Student: The binder covers a patch of strands and surrounding loops on a CENP-V/GFA domain-containing protein, along with that target's C-terminal tail.

The target is: MTNVYAGGCACGAVRYEIKGEPAVMLDCQCRQCQRDSGTGHQSHLTFVAAEVKVDGEVSHWATTGDGGTVKRRAFCPTCGSSMHMTFPAMPDVFIVTPASLDDPSRYKPQLVSWTAAGQAWDHLDPAVPTFEKMPPR

The starting design, a 74-residue minibinder, is: GLDPDEPDGPNSEEAQLLVYLIRIASDPARYAAFFREIVPDVSEAEVERIRKTMRAKLVRFVREFRAEQRRLAQ

Predicted starting complex, target first:
């Protein structure tokens, strides 16, 4: 049946619930993801056209990815927790970080993108397939 | 073209990932292995239902994304 992913910020002011399955779970090592996460990669559960509910006041800031796509990164204005990311050009895409999940152990990365920007100290599982940038078409 | 299988599609990194996922979802055995990495206790029938639904969602979004990118480039 439909699987459910629930999570939120550290202080509890923002909560989300997603009904559906992720299209992919990936770690991205690009420089923007490094800066946004504060470490060598940012981990993503990516949902497409899933049923999403977000409760609480969320602040956003915008960045532009290497392909020119605007990304809106959501954080809790009370505690600063980064939780999810959306794209104005692709409104049905919803990405959450596993650190914001109620059960982060559900995160199981299937691929690593942008290893060309990866830092030597960022030790990811070598069994996970890697791509120097995005996976090829 | 707007065909997600087209080799000369848009040079957007976001579209590249989605097309990669469409190729996985187009192969039932490959999708089942890929999906069970993250949800191991799902029946074959349910995985197949999820695969068909996921492929349809991804194809629609790639087509919509490519159409929007062309509009913005004008």
């Amino acid at each position: 049946m439909t699987n459910v992913y629930a999570g939120g910020c550290a202080c509890g002011a923002v909560r989300y619930e997603i009904k559906g399955e992720p299209a992919v779970m990936l770690d991205c090592q690009c420089r923007q993801c490094q800066r946004d996460s504060g470490t060598g990669h940012q981990s993503h559960l990516t949902f497409v056209a899933a049923e999403v509910k977000v409760d609480g006041e969320v602040s956003h800031w915008a960045t532009t990815g290497d392909g020119g796509t605007v990304k809106r990164r959501a954080f809790c204005p009370t505690c600063g927790s980064s939780m999810h990311m959306t794209f104005p050009a692709m409104p049905d895409v919803f990405i959450v970080t596993p650190a914001s999940l109620d059960d982060p152990s559900r995160y199981k990365p299937q691929l690593v993108s942008w290893t060309a920007a990866g830092q030597a100290w960022d030790h990811l599982d070598p069994a996970v397939p890697t791509f120097e940038k995005m996976p090829p078409r | 073209g707007l065909d997600p299988d087209e080799p000369d599609g848009p040079n957007s990194e976001e579209a590249q990932l989605l097309v990669y996922l469409i190729r996985i979802a187009s192969d039932p055995a490959r999708y089942a292995a890929f999906f069970r990495e993250i949800v191991p206790d799902v029946s074959e029938a349910e995985v197949e239902r999820i695969r068909k639904t996921m492929r349809a969602k991804l194809v629609r979004f790639v087509r919509e994304f490519r159409a929007e990118q062309r509009r913005l480039a004008q």

How should I read its variants?

Tutor: Every structure and binding outcome here is computed, not measured. Each round makes replacements in the working design, the best variant so far, and is compared with it.

Student: Round one is P40W/E46M. The binder's loop residue Pro40 grazes target Lys108, and Glu46 in helix 3 grazes target Met1. What happens?

Tutor: Computed binding goes down sharply. No reliable bound arrangement emerges, and such faint original contacts don't explain why.

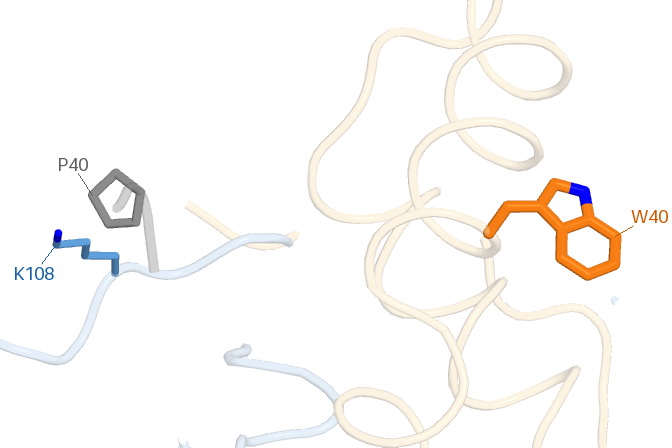
P40W is overlaid on the earlier pose near target Lys108, with the old side chain gray, the new one orange and the target blue. Each close-up shows one of several predicted models, with close polar atoms joined by dashes; a bond that most other predictions lack is treated as absent in the text.

Student: What about R60K? Binder Arg60, in helix 3, forms a salt bridge with target Asp92.

Tutor: It is predicted to be neutral, so Arg60 stays. Lysine makes no lasting target contact, while binder Tyr20 gains one with target Leu111. The bridge probably contributes little.

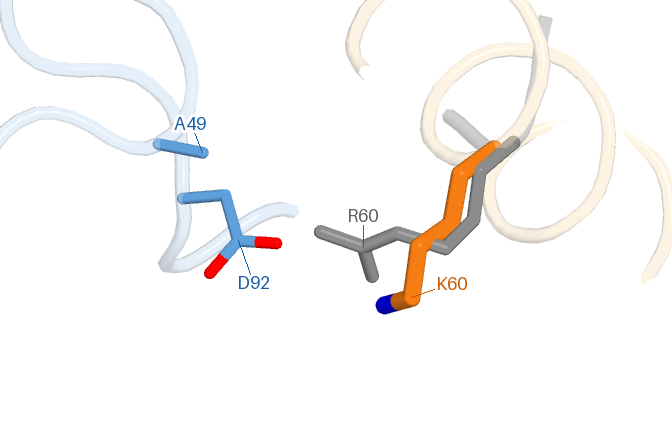
R60K is shown with target Ala49 and Asp92.

Student: Next is L17I/M54V. Leu17 in helix 1 rests against the target's Leu26, Met134 and Pro135, and Met54 in helix 3 against its Ala23.

Tutor: The pair greatly underperforms in silico, with no dependable placement on the target. Both new side chains are hydrophobic but branch close to the backbone, so shape or reach may be the problem. Neither can be blamed individually.

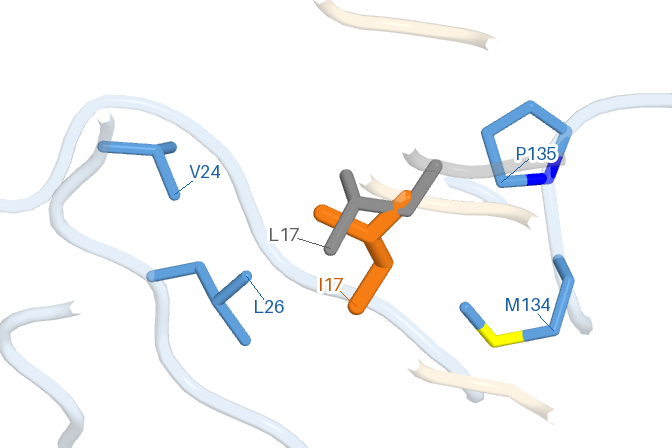
L17I is shown among target Val24, Leu26, Met134 and Pro135.

Student: And F35L/E37S/L58M? In helix 2, Phe35 lies against target Glu21 and Glu37 brushes target Lys108 and Gln110. Leu58 in helix 3 meets target Val48.

Tutor: This is predicted to diminish binding severely. The complex is too uncertain to read new contacts from, and the starting sequence remains the working design.

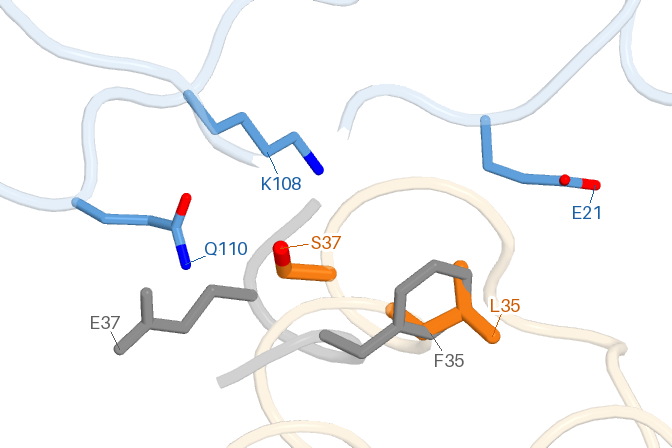
E37S and F35L appear with target Glu21, Lys108 and Gln110.

Student: What does E37S do alone, at that light contact with target Lys108 and Gln110?

Tutor: Computed binding goes up, and E37S is carried forward. Serine brushes the same residues, and binder Tyr20 picks up target Leu111, as it also does with the neutral R60K, so the contacts offer no clear explanation. The result does suggest that the previous loss involves F35L, L58M or both.

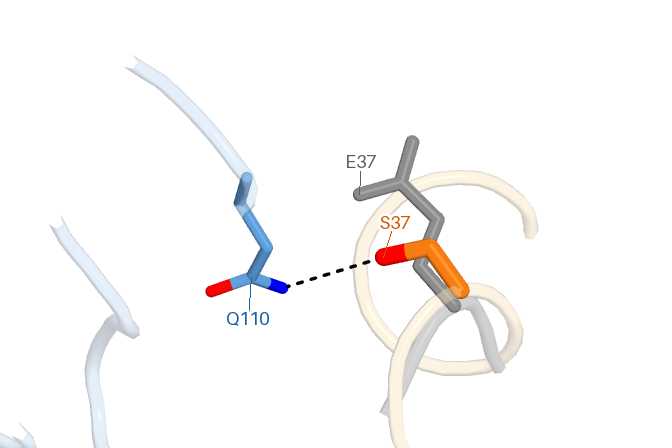
E37S is shown beside target Gln110.

Student: Round six is S12N/E13L/Q16W. Loop residue Ser12 skims target Gly67. In helix 1, Glu13 touches target Met134 and lies near the similarly charged target Asp66, while Gln16 leans on target Arg137.

Tutor: The combination is predicted to be strongly deleterious and yields no trustworthy complex. Any relief of charge repulsion seems outweighed, though the responsible replacement is unclear.

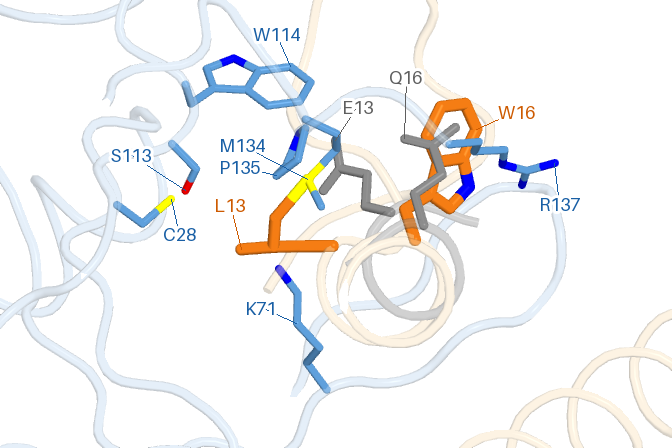
E13L and Q16W appear with target residues including Trp114, Met134, Pro135 and Arg137.

Student: P4L/V39R changes the binder's loops. Pro4 has no consistent contact, and Val39 only just reaches target Met1 and Glu21.

Tutor: It outperforms the working design in silico by a wide margin, and both replacements are kept. Arg39 forms a salt bridge with target Glu21 and rests on target Asn3, while Leu4 grazes target Arg137. Binder Gln16 gains a hydrogen bond to the target's Met134 backbone and binder Val19 meets Arg137, although Tyr20 loses target Leu111. The new charge pair is a plausible cause, but V39R is not tested alone.

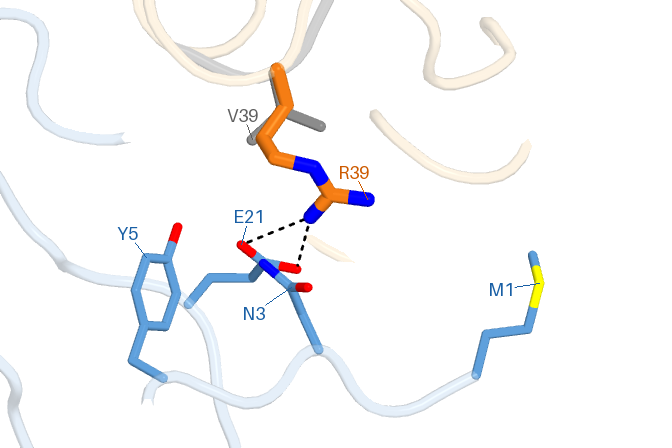
V39R is shown with target Met1, Asn3, Tyr5 and Glu21.

Student: How about E13M/L58Y? Binder Glu13 now hydrogen-bonds to target Trp114 and lies against it and Met134. Leu58 contacts target Val48.

Tutor: Computed binding goes down steeply, leaving no credible pose. Tyrosine may be too bulky beside Val48, though its effect can't be separated from that of E13M.

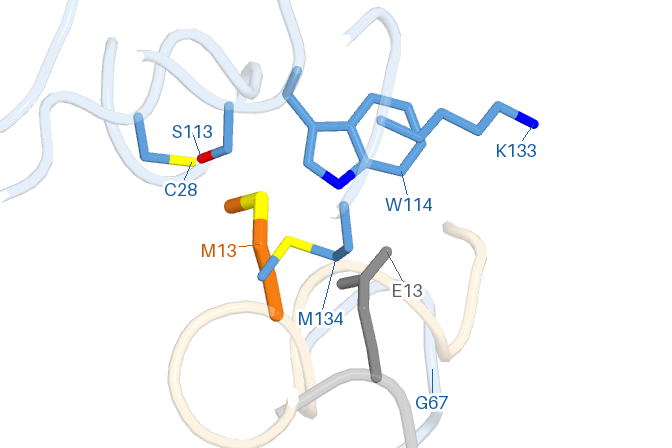
E13M is overlaid on the earlier pose near target Gly67, Trp114 and Met134.

Student: Round nine is D8Q/R23E/M54G. Loop residue Asp8 makes a salt bridge with target Arg137, and Arg23 in helix 1 hydrogen-bonds to that residue's backbone. Met54 sits against target Glu21 and Ala23.

Tutor: These are predicted to diminish binding greatly, and the binder cannot be placed with confidence. Disturbed contacts around Arg137 could contribute, as could glycine, which removes side-chain packing and tends to destabilize helices.

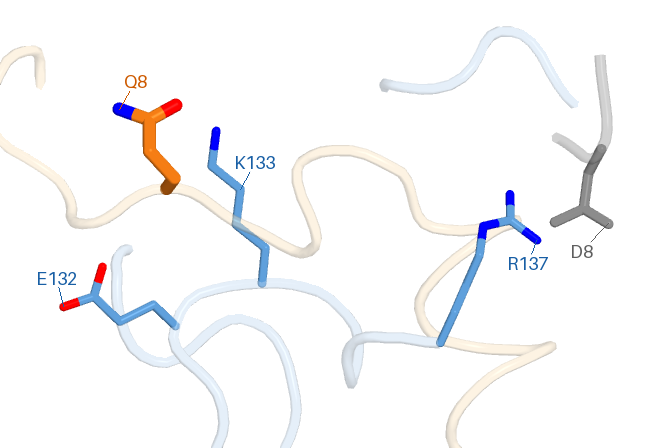
D8Q is overlaid on the earlier pose with target Glu132, Lys133 and Arg137.

Student: What of E13P/E14M? Glu13 engages target Trp114 and Met134. Its neighbour Glu14 hydrogen-bonds to the target's Thr69, pairs with its Lys71, and touches its Phe87 and Met90.

Tutor: Computed binding is essentially unchanged, and neither is adopted. Pro13 retains only Met134, and Met14 retains Phe87 and Met90, with some packing shifting elsewhere. The polar contacts of these glutamates appear dispensable, unless a gain hides a loss.

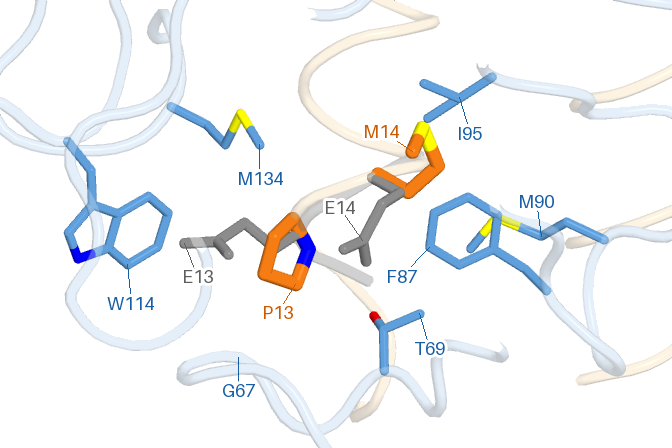
E14M and E13P appear with target residues including Thr69, Phe87, Met90, Trp114 and Met134.

Student: Then comes E13M/Y20I/F61N. Glu13 has those same partners, Tyr20 in helix 1 lies on target Phe131 and Pro135, and Phe61 in helix 3 covers target Met90, Asp92 and Val93.

Tutor: This variant underperforms heavily in silico. Met13 still touches Trp114 and Met134, Ile20 trades Phe131 for target Pro136, and Asn61 meets target Val48 and hydrogen-bonds to Asp92. Binder Gln16 loses its hydrogen bonds to the target backbone, and Leu17 loses Pro135. A looser hold on the tail, or a polar group beside hydrophobic surface, could be responsible.

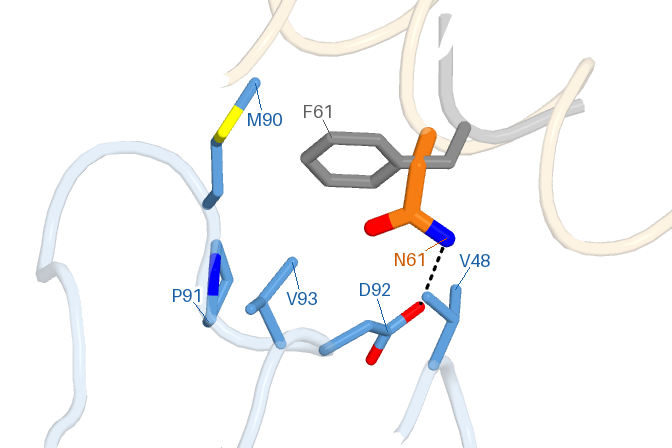
F61N is shown with target Val48, Met90, Pro91, Asp92 and Val93.

Student: And Y20W/I50V? Tyr20 contacts target Phe131 and Pro135, and Ile50 in helix 3 touches target Glu21.

Tutor: The pair is predicted to be neutral, so the working design stands. Trp20 keeps both partners and adds target Leu111, while Val50 still reaches Glu21. There seems to be room for a larger ring, without evident benefit.

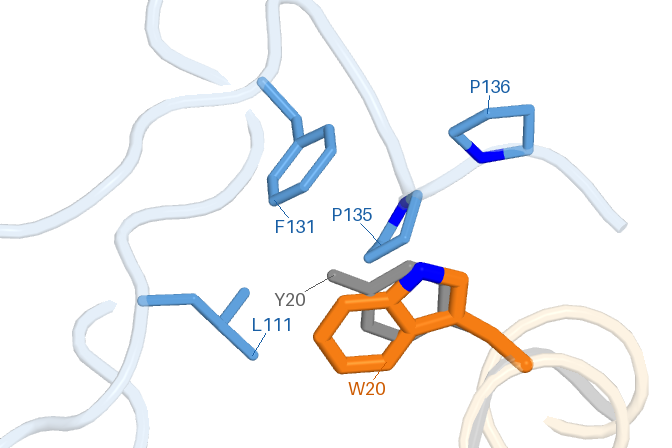
Y20W is shown among target Leu111, Phe131, Pro135 and Pro136.

Student: Round thirteen is L4E/V19Q/F65M. Leu4 skims target Arg137, Val19 in helix 1 rests against it, and Phe65 in helix 3 meets target Met90.

Tutor: Computed binding holds about level, and nothing is carried forward. Gln19 and Met65 keep their predecessors' partners, while Glu4 has no stable contact. Binder Asp8 loses its bridge to Arg137, and Arg39 leaves target Asn3, so neither interaction looks essential.

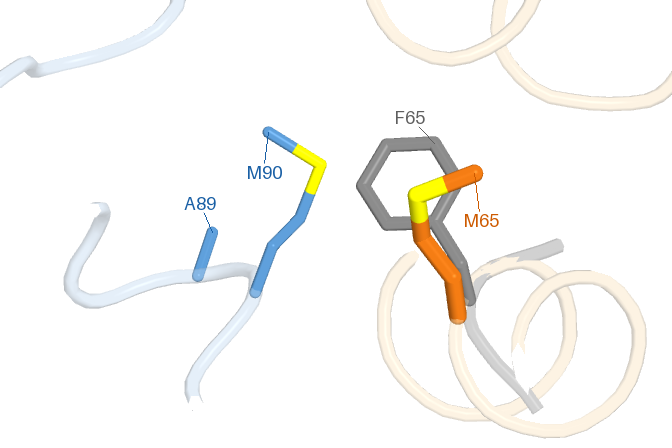
F65M is shown beside target Ala89 and Met90.

Student: What about D8K/R39S? Asp8 pairs with target Arg137, while Arg39 pairs with target Glu21 and touches Asn3.

Tutor: It is predicted to be deleterious. Lys8 merely brushes Arg137, and Ser39 brushes target Met1. Binder Val19 and Ile38 also lose contact with target Arg137 and Pro22, respectively. Since the Asp8 bridge disappears harmlessly in the previous round, losing Arg39 is the likelier cause, although lysine could also repel Arg137.

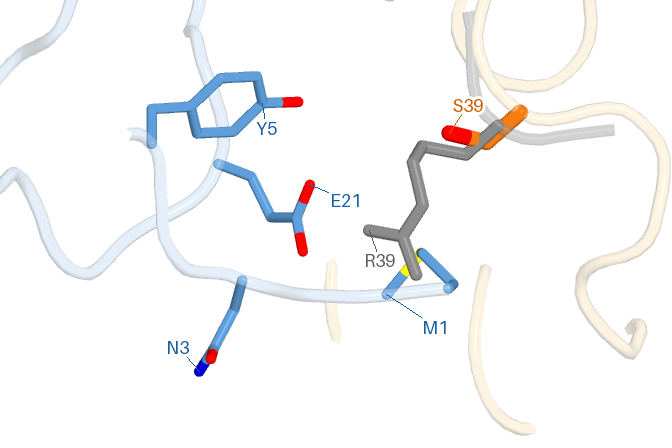
R39S is shown with target Met1, Asn3, Tyr5 and Glu21.

Student: Next is E13Y/I38Y. Glu13 sits by target Trp114 and Met134, and Ile38 in helix 2 nestles among target Pro22, Met25, Lys108 and Gln110.

Tutor: It performs much like the working design in silico and is not kept. Tyr13 spreads over target Asp66, Gly67, Trp114 and Met134 without the old hydrogen bond. Tyr38 gives up Gln110 but hydrogen-bonds to target Glu21. These exchanges may roughly cancel.

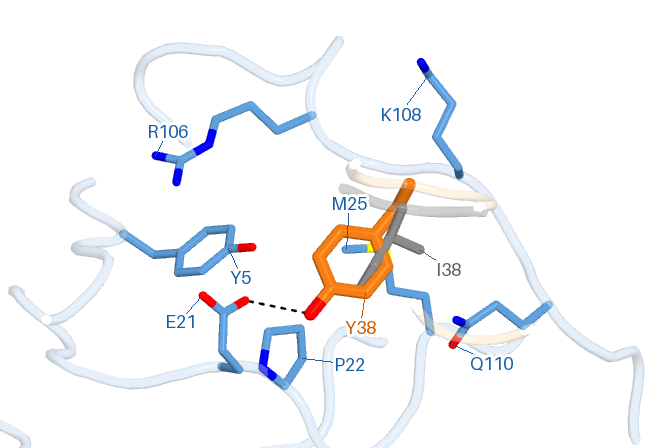
I38Y appears with target residues including Glu21, Pro22, Met25, Lys108 and Gln110.

Student: And E14M/F61V/F65Y? Glu14 contacts target Thr69, Lys71, Phe87 and Met90. Phe61 covers target Met90, Asp92 and Val93, and Phe65 also touches Met90.

Tutor: Together they are predicted to boost binding, and all are kept. Met14 lies against target Phe87, Met90 and Val93, Val61 meets target Val48, and Tyr65 spans target Ala89 and Met90. Binder Leu18 now reaches Met90 too. Hydrophobic packing probably improves across this patch, but no replacement earns the credit alone, and E14M is neutral alongside E13P.

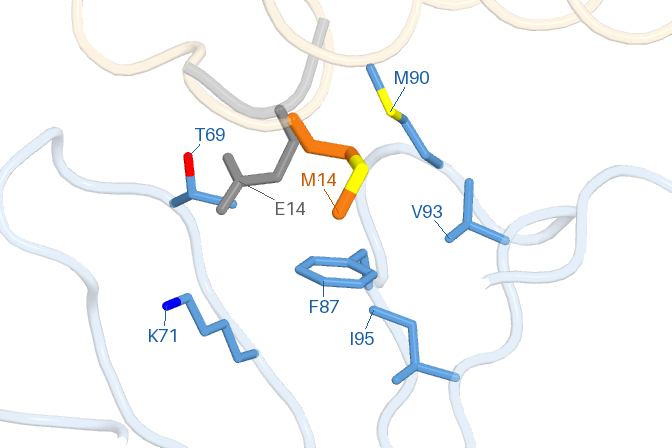
E14M is shown with target Thr69, Lys71, Phe87, Met90, Val93 and Ile95.

Student: Which design comes out best overall?

Tutor: That one, carrying P4L/E14M/E37S/V39R/F61V/F65Y. It far outperforms the start in silico, and its interface is confidently predicted.

Its sequence is: GLDLDEPDGPNSEMAQLLVYLIRIASDPARYAAFFRSIRPDVSEAEVERIRKTMRAKLVRVVREYRAEQRRLAQ

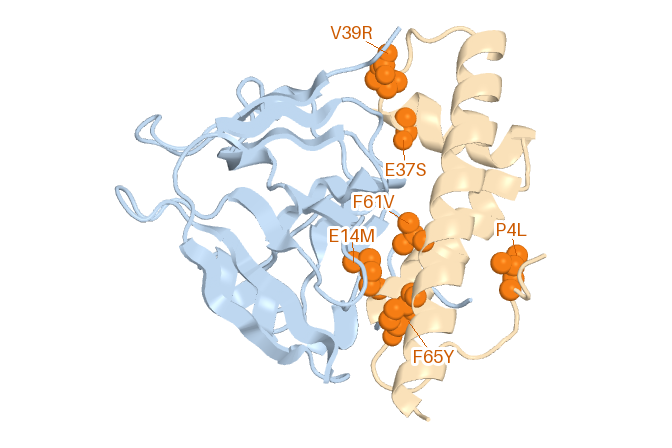
The final complex shows the target in pale blue and the binder in pale orange, with side chains that differ from the start as orange spheres.

Student: So what does this target want from a binder?

Tutor: The predictions favor closely fitted hydrophobic contacts from all three helices. In helix 1, Leu17 and an aromatic residue at 20 hold the target's tail around Phe131, Met134 and Pro135, while Leu21, never varied, covers target Ala23 and Val24. In helix 2, Phe34, Phe35 and Ile38 cover the target's stretch from Glu21 to Met25 and its Gln110. In helix 3, Met54 and Leu58 meet target Ala23 and Val48. Binder Met14, Val61 and Tyr65 are favored as a set around target Met90 and Val48.

Among polar residues, the predictions favor arginine at binder position 39, opposite target Glu21, and serine at 37, which hydrogen-bonds to target Gln110 in the final model. Binder Gln16 bonds to the tail's backbone. The salt bridges from binder Asp8 and Arg60 seem less important, and position 13 accepts proline or tyrosine in the combinations tried.

They argue against reshaping binder positions 17, 35, 54 and 58, removing the ring at 20, putting asparagine at 61, or giving up Arg39. They also disfavor the sets containing P40W, Q16W or R23E. Each warning comes from replacements made together, so it marks a risk without isolating a cause.